User: How can a binder grip a surface where acidic side chains, which prefer water or a polar partner, surround hydrophobic residues and exposed backbone? That is the problem at this site on arsenate reductase from Pseudomonadota.

Target: MSQKVRVYHNPGCSKCRLTMEILDDKGVDTSVIEYLNTPPNHDELNEMLDLLGVEPREIMRKHEAPYRENGLDDPGLSREQLIQAMIEHPILMERPIIINGNKATIGRPPEKVLDIL

Starting nanobody: QVQLQESGGGLVQAGGSLRLSCAASAAVSSFYYTGWYRQAPGKERAAAAAAFADGSERAADSVKGRFTISRDNAKNTVYLQMNSLKPEDTAVYYCAARIESGDYVLYWGQGTQVTVSS

Modelled complex:
Amino acid sequence: MSQKVRVYHNPGCSKCRLTMEILDDKGVDTSVIEYLNTPPNHDELNEMLDLLGVEPREIMRKHEAPYRENGLDDPGLSREQLIQAMIEHPILMERPIIINGNKATIGRPPEKVLDIL
Amino acid sequence: QVQLQESGGGLVQAGGSLRLSCAASAAVSSFYYTGWYRQAPGKERAAAAAAFADGSERAADSVKGRFTISRDNAKNTVYLQMNSLKPEDTAVYYCAARIESGDYVLYWGQGTQVTVSS
Repeated sequence: MSQKVRVYHNPGCSKCRLTMEILDDKGVDTSVIEYLNTPPNHDELNEMLDLLGVEPREIMRKHEAPYRENGLDDPGLSREQLIQAMIEHPILMERPIIINGNKATIGRPPEKVLDIL
Repeated sequence: QVQLQESGGGLVQAGGSLRLSCAASAAVSSFYYTGWYRQAPGKERAAAAAAFADGSERAADSVKGRFTISRDNAKNTVYLQMNSLKPEDTAVYYCAARIESGDYVLYWGQGTQVTVSS
């Protein structure tokens, strides 16, 4: 069975909407995850981080209140602690994150999604 | 536009060692991320070991203490030293790299087979 392209999506985000327009225009079959309502688990976040080739803070929205309120800039925090913080406060996650099999990107700008189709 | 080529795979007995090489067409000293991934038969590709531009390293729990990532900037090559190999380490091993800080798309090699016999 072919896998759908997964999109971690926030409908209030213009980059997410534009990314979905590109995928729709290309006829791509998508699975949309509204991560604010259904946060990814530890395994999903680890997968994201590994496929993007990033450390957790590279996909965190550091201007959001939970980042400061939970002291997430402390260099002593572990990868697992930062992942847990994103699960507890999904507003911290950058979006959209798009996963196509073994490839992933962040749709900023939205056209980056074309690099992984 | 960066090309990556793995080598050094093969058949090895359990308890043995192998060193995989990943030759790059660009300067490895400038990579923001270098990772080694593996895909065992019937499984999804998973990260085994990684190195980041700030010098930090990560290893999957299943290989921690046994696999070490390193590089030789003069040869534009990244290495994966695999020690104390187990049959469950049998997989195709892929090298991947991220070149720019704002670009999240990985460049991938073609893979090299590692087979660990009991």

Advisor: All structures and outcomes here are computed predictions, not measurements. Numbering is sequential along each chain, without an antibody scheme.

The starting nanobody, our first lead, sets its CDR2 loop against target Asp50, Val54 and Glu55, while CDR3 reaches target Leu52, Glu58, Ile106 and Lys112. CDR1 and the framework also touch the site.

User: What does the first step do, changing binder Phe52 to Asn, Arg58 to Ile and Tyr104 to Met?

Advisor: Predicted binding is much weaker. In CDR2, Phe52 lies against target Val54 and Glu55, and Arg58 pairs with target Asp50. In CDR3, Tyr104 covers target Leu52, Val54 and Ile106. Two rings and a salt bridge go together, and the variant cannot be placed reliably, so its contacts are unknown.

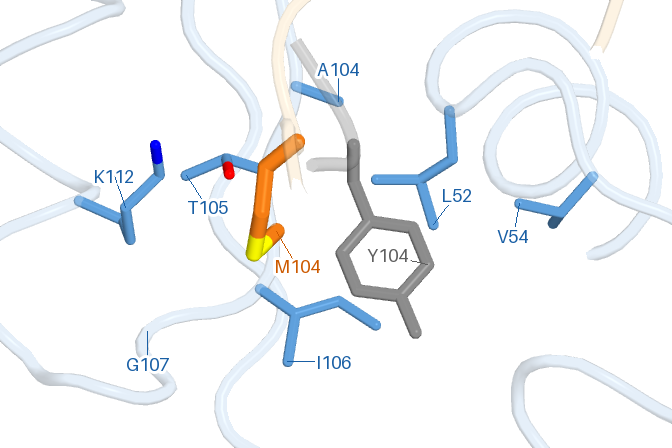
Tyr104 to Met overlaid on the earlier pose, with the old side chain gray, the new orange, and target residues, including Leu52, Val54 and Ile106, blue. In every panel, a dashed line is a polar contact in that particular model; only those that persist from model to model count as bonds in the text.

User: And Phe52 to Ala alone?

Advisor: This is predicted to be very harmful, leaving no dependable pose. A methyl group probably cannot cover target Val54 and Glu55 as the ring does.

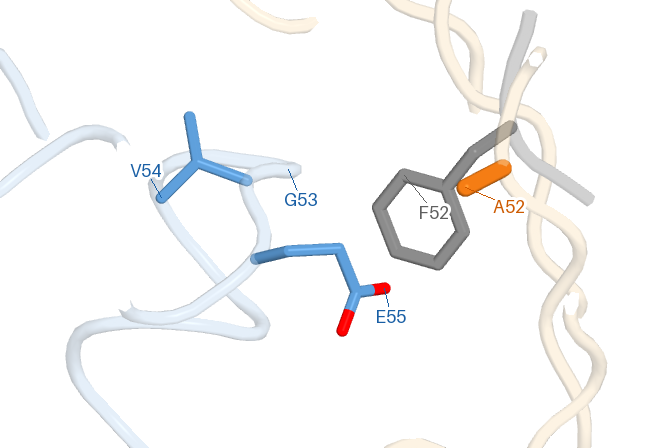
Phe52 to Ala beside target Gly53, Val54 and Glu55.

User: What about Tyr32 to Ala, Ile99 to Leu and Val105 to Leu?

Advisor: The set is computed to be highly unfavorable. Tyr32 in CDR1 and Ile99 in CDR3 have no steady target contact, while Val105 in CDR3 touches target Ile116. These contacts do not explain so large a loss.

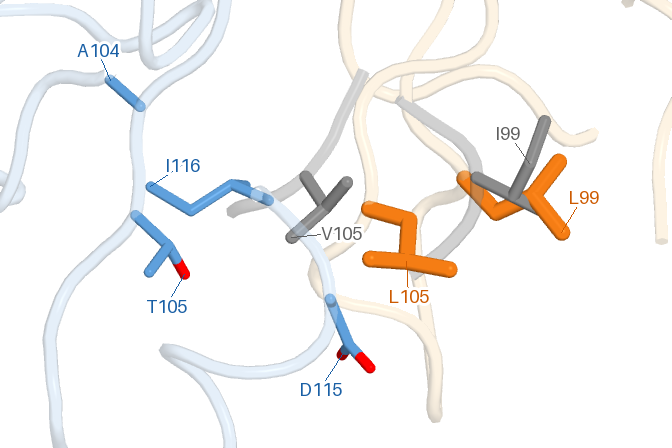
Val105 to Leu and Ile99 to Leu on the earlier pose, with target Asp115 and Ile116.

User: Tyr33 to Asn, Tyr104 to Asp and Leu106 to Pro?

Advisor: Predicted binding is far weaker. Tyr33 in CDR1 rests on target Gly53, and Leu106 in CDR3 grazes target Asp50 through Gly53. Aspartate may put charge on the hydrophobic patch under Tyr104, and proline may distort the loop, but neither is isolated.

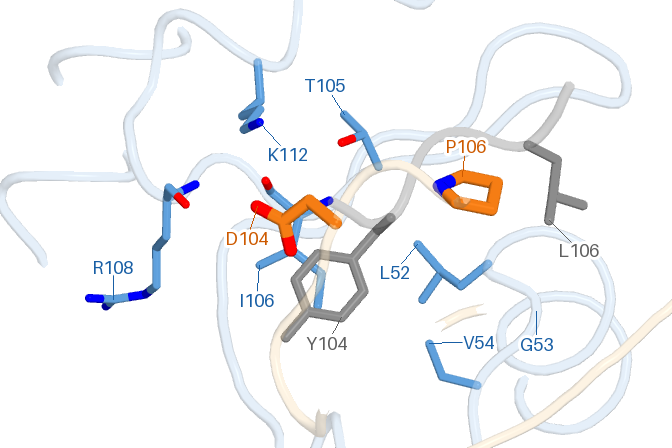
Tyr104 to Asp and Leu106 to Pro, with target Leu52, Gly53, Val54 and Ile106.

User: How about Phe52 to Arg, Ser56 to Thr and Leu106 to Gln?

Advisor: Together they are predicted to be very harmful. Ser56 in CDR2 hydrogen-bonds to target Glu55, as threonine could in principle. Losing the Phe52 ring is a plausible cause, given the alanine result.

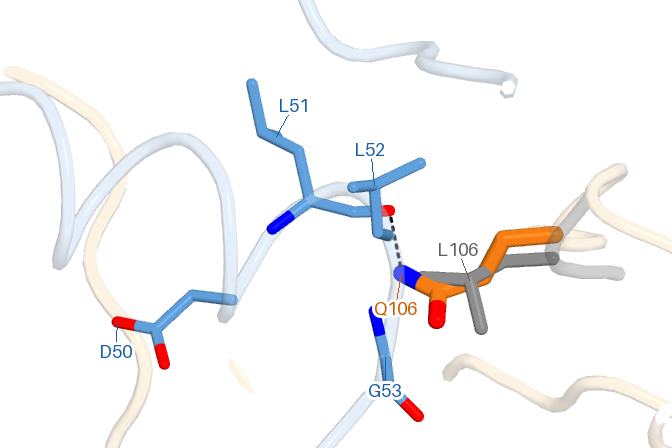
Leu106 to Gln beside target Asp50 through Gly53.

User: What happens with Asp54 to His?

Advisor: Predicted binding is stronger, and this becomes the current lead. Asp54 in CDR2 sits near the likewise negative target Glu55, whereas histidine hydrogen-bonds to it, probably replacing repulsion with attraction. Binder Tyr32 also gains packing and a hydrogen bond with target Glu58.

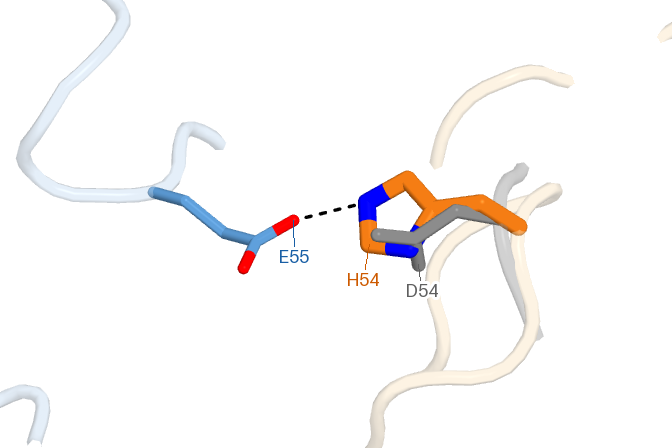
Asp54 to His beside target Glu55.

User: And Tyr104 to Phe?

Advisor: It is predicted to be harmless but no improvement, so it is not kept. The ring loses contact with target Leu52 but stays on Val54 and Ile106, suggesting that the hydroxyl is dispensable.

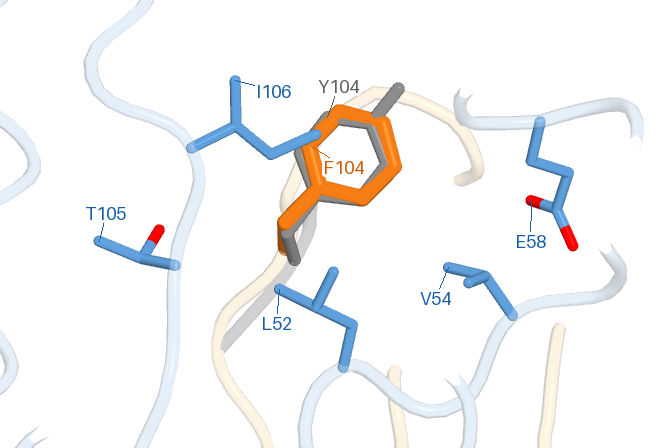
Tyr104 to Phe with target Leu52, Val54 and Ile106.

User: What of Tyr33 to Ile, Arg58 to Glu and Tyr104 to His?

Advisor: This step is computed to be strongly unfavorable. Binder Arg58 forms a salt bridge with target Asp50, which glutamate might repel despite target Arg79 nearby. Histidine is also a more polar cover for the hydrophobic patch. Without a reliable pose, both explanations remain guesses.

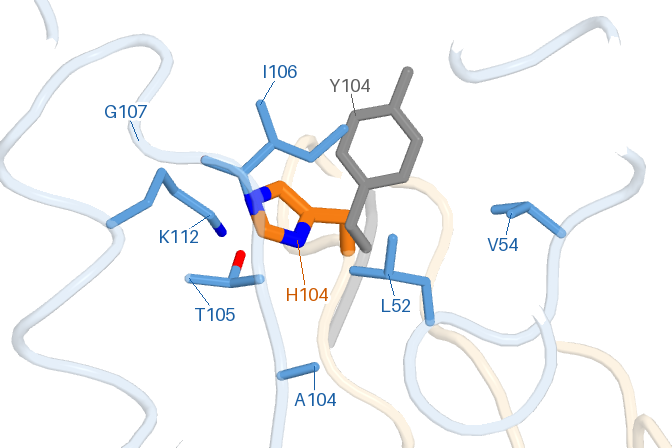
Tyr104 to His on the earlier pose, with target Leu52, Val54 and Ile106.

User: Phe52 to His, Val105 to Tyr and Leu106 to Tyr?

Advisor: Predicted binding is much weaker than for the current lead. Histidine may replace Phe52 poorly against target Gly53, Val54 and Glu55, or the two bulky tyrosines may crowd the CDR3 contact.

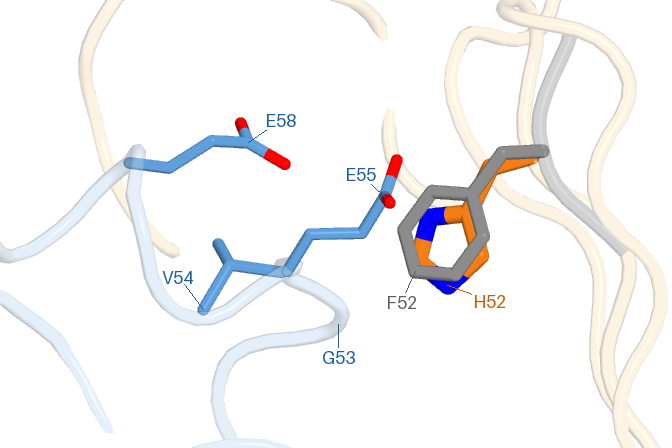
Phe52 to His on the earlier pose, with target Gly53, Val54 and Glu55.

User: What follows from Phe52 to Tyr, Ser56 to Arg and Tyr104 to Phe?

Advisor: The combination is predicted to be helpful, and all three join His54 in the current lead. Tyr52 stays on target Val54 and Glu55, and Phe104 on target Val54 and Ile106. Arg56 replaces serine's hydrogen bond to target Glu55 with a salt bridge, while binder Tyr32 loses its hold on target Glu58. The new charge pair may contribute, but no single edit can take the credit.

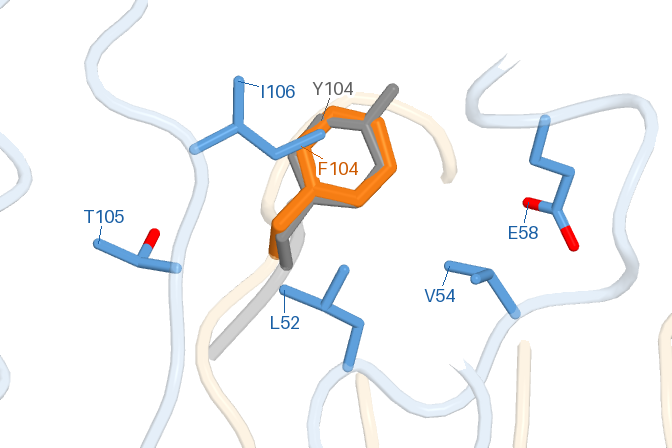
Tyr104 to Phe among target Leu52, Val54 and Ile106.

User: Then Tyr32 to Asn, Tyr52 to Arg and Arg56 to Gln?

Advisor: These are computed to be very unfavorable. Tyr32 now only brushes target Glu58, so likelier causes are losing the ring over target Val54, the salt bridge to target Glu55, or both.

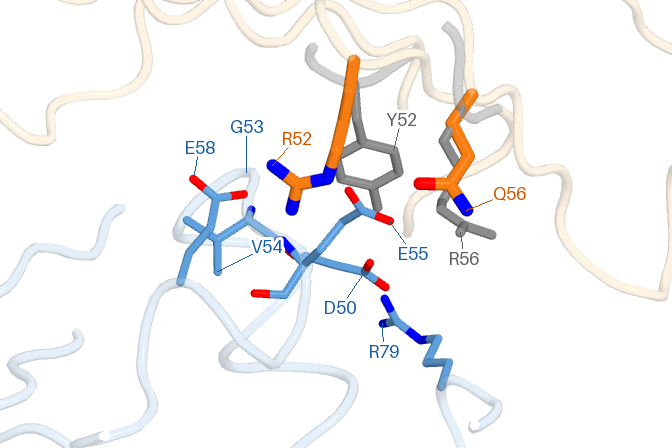
Tyr52 to Arg and Arg56 to Gln on the earlier pose, with target Val54, Glu55 and Glu58.

User: And Tyr52 to Phe, Arg56 to Ser and Val105 to Leu?

Advisor: Predicted binding is about unchanged, so the current lead stays. Phe52 covers target Gly53 through Glu55, binder Ser56 and His54 both hydrogen-bond to target Glu55, and Leu105 meets target Asp115 instead of Ile116. In this combination, the Arg56 salt bridge appears replaceable.

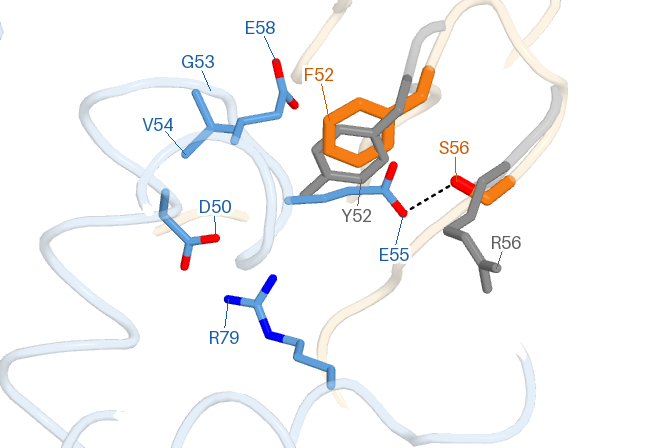
Tyr52 to Phe and Arg56 to Ser, with target Gly53, Val54 and Glu55.

User: What about Tyr32 to Phe, Arg98 to Lys and Phe104 to Leu?

Advisor: They are predicted to be very harmful. Arg98 in CDR3 both hydrogen-bonds to the backbone of target Gly53 and pairs with target Glu58. Lysine keeps the charge but may not span both partners, and leucine may fit target Val54 and Ile106 less well than a flat ring.

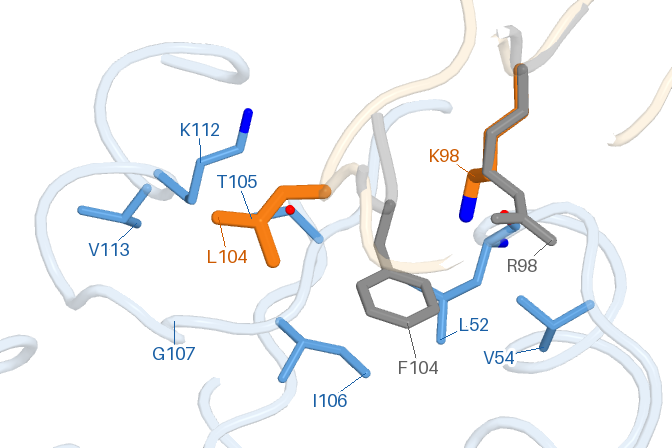
Phe104 to Leu and Arg98 to Lys on the earlier pose, with target Leu52, Val54 and Ile106.

User: Tyr52 to Trp, Glu100 to Asp and Val105 to Leu?

Advisor: This step is computed to be favorable, and all three enter the current lead. Trp52 keeps the packing on target Val54 and Glu55 and adds a hydrogen bond to target Glu58. Leu105 trades target Ile116 for Asp115, while CDR3 position 100 has no steady contact before or after.

Elsewhere, the binder's Ala47 backbone gains a hydrogen bond to target Asp50, His54 regains one to target Glu55, and Leu106 settles against target Gly53. Tryptophan, a broad ring with a hydrogen-bond donor, plausibly helps, though its effect is not isolated.

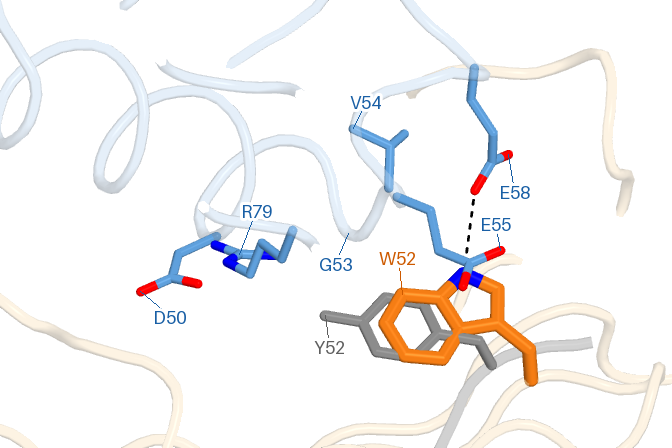
Tyr52 to Trp with target Val54, Glu55 and Glu58.

User: How do Tyr33 to Pro, Ser101 to Gly and Leu106 to Lys fare?

Advisor: Predicted binding is far weaker. Leu106 lies on target Leu51, Leu52 and Gly53, where lysine's charge could be costly to bury. Proline removes the ring resting on target Gly53, and glycine may loosen CDR3, where Ser101 only skims target Glu58.

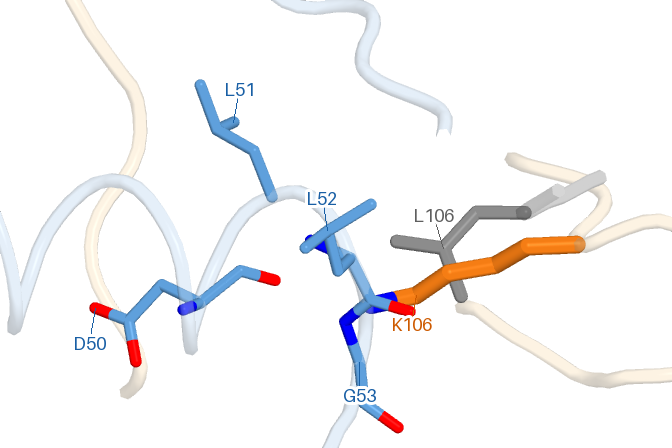
Leu106 to Lys on the earlier pose, with target Asp50 through Gly53.

User: And Tyr32 to Phe, Phe104 to Asn and Leu106 to Val?

Advisor: The result is computed to be highly unfavorable. Phe104 covers target Val54 and Ile106, and its backbone hydrogen-bonds to target Thr105. Polar asparagine and shorter valine probably leave hydrophobic surface uncovered.

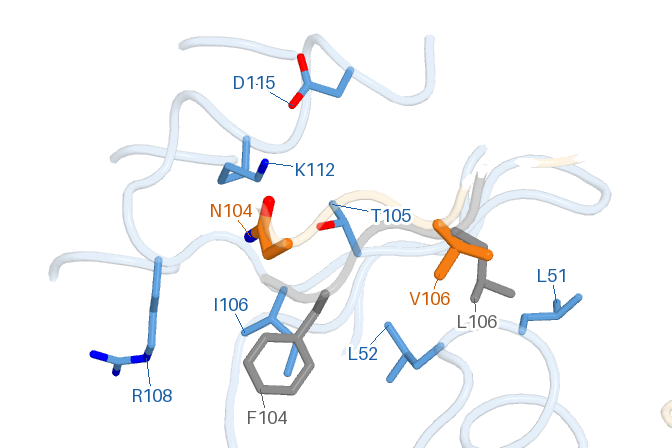
Phe104 to Asn and Leu106 to Val on the earlier pose, with target Leu51, Leu52, Thr105 and Ile106.

User: What about Tyr32 to Phe, Arg58 to Phe and Arg98 to Asn?

Advisor: This is predicted to be very harmful. The binder gives up the arginines that pair with target Asp50 and Glu58, which probably matters more than the hydroxyl of Tyr32.

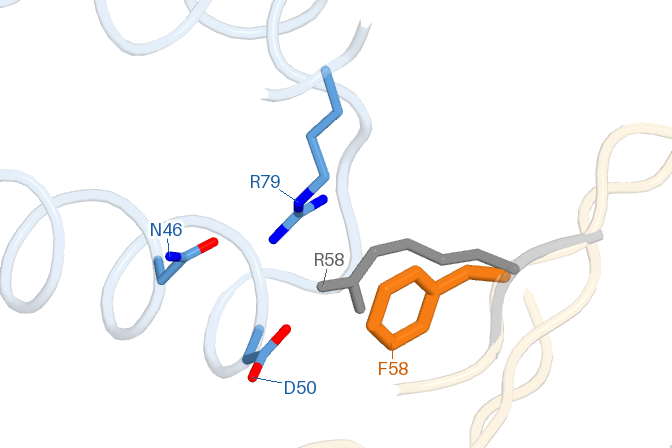
Arg58 to Phe on the earlier pose, with target Asn46, Asp50 and Arg79.

User: Which design is best overall?

Advisor: It carries Phe52 to Trp, Asp54 to His, Ser56 to Arg, Glu100 to Asp, Tyr104 to Phe and Val105 to Leu. Its predicted binding is far stronger than the starting nanobody's, with a confidently modelled interface.

Best design: QVQLQESGGGLVQAGGSLRLSCAASAAVSSFYYTGWYRQAPGKERAAAAAAWAHGRERAADSVKGRFTISRDNAKNTVYLQMNSLKPEDTAVYYCAARIDSGDFLLYWGQGTQVTVSS

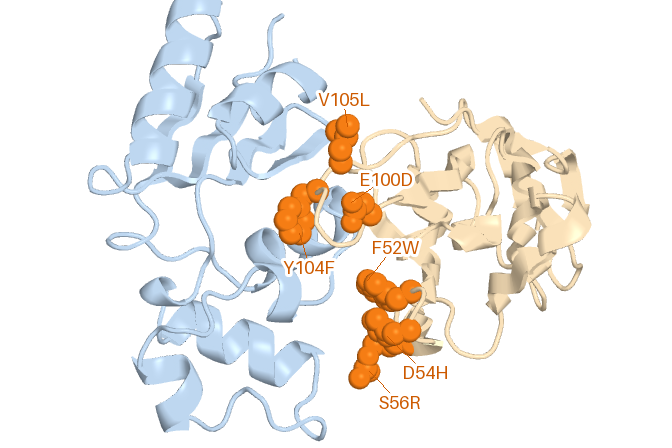
The whole complex, with the target pale blue, the binder pale orange and side chains that differ from the start as orange spheres.

User: So what does this target want from a binder?

Advisor: The predictions favor hydrophobic aromatic rings at binder positions 52 and 104, both over target Val54, with Tyr33 and Leu106 covering the stretch around target Gly53. They favor positive or hydrogen-bonding partners for the surrounding acids: binder Arg58 for target Asp50, Arg98 for target Glu58, and His54 with arginine or serine at 56 for target Glu55. Binder Asp103 also pairs with target Lys112, and framework Tyr37 meets target Asp50, though neither is varied.

They disfavor an acid facing target Glu55 and a tiny side chain at binder 52. Less certainly, because those edits come in groups, they also disfavor replacing Arg58 or Arg98, putting small polar or non-aromatic residues at 52 or 104, and making 106 polar or charged.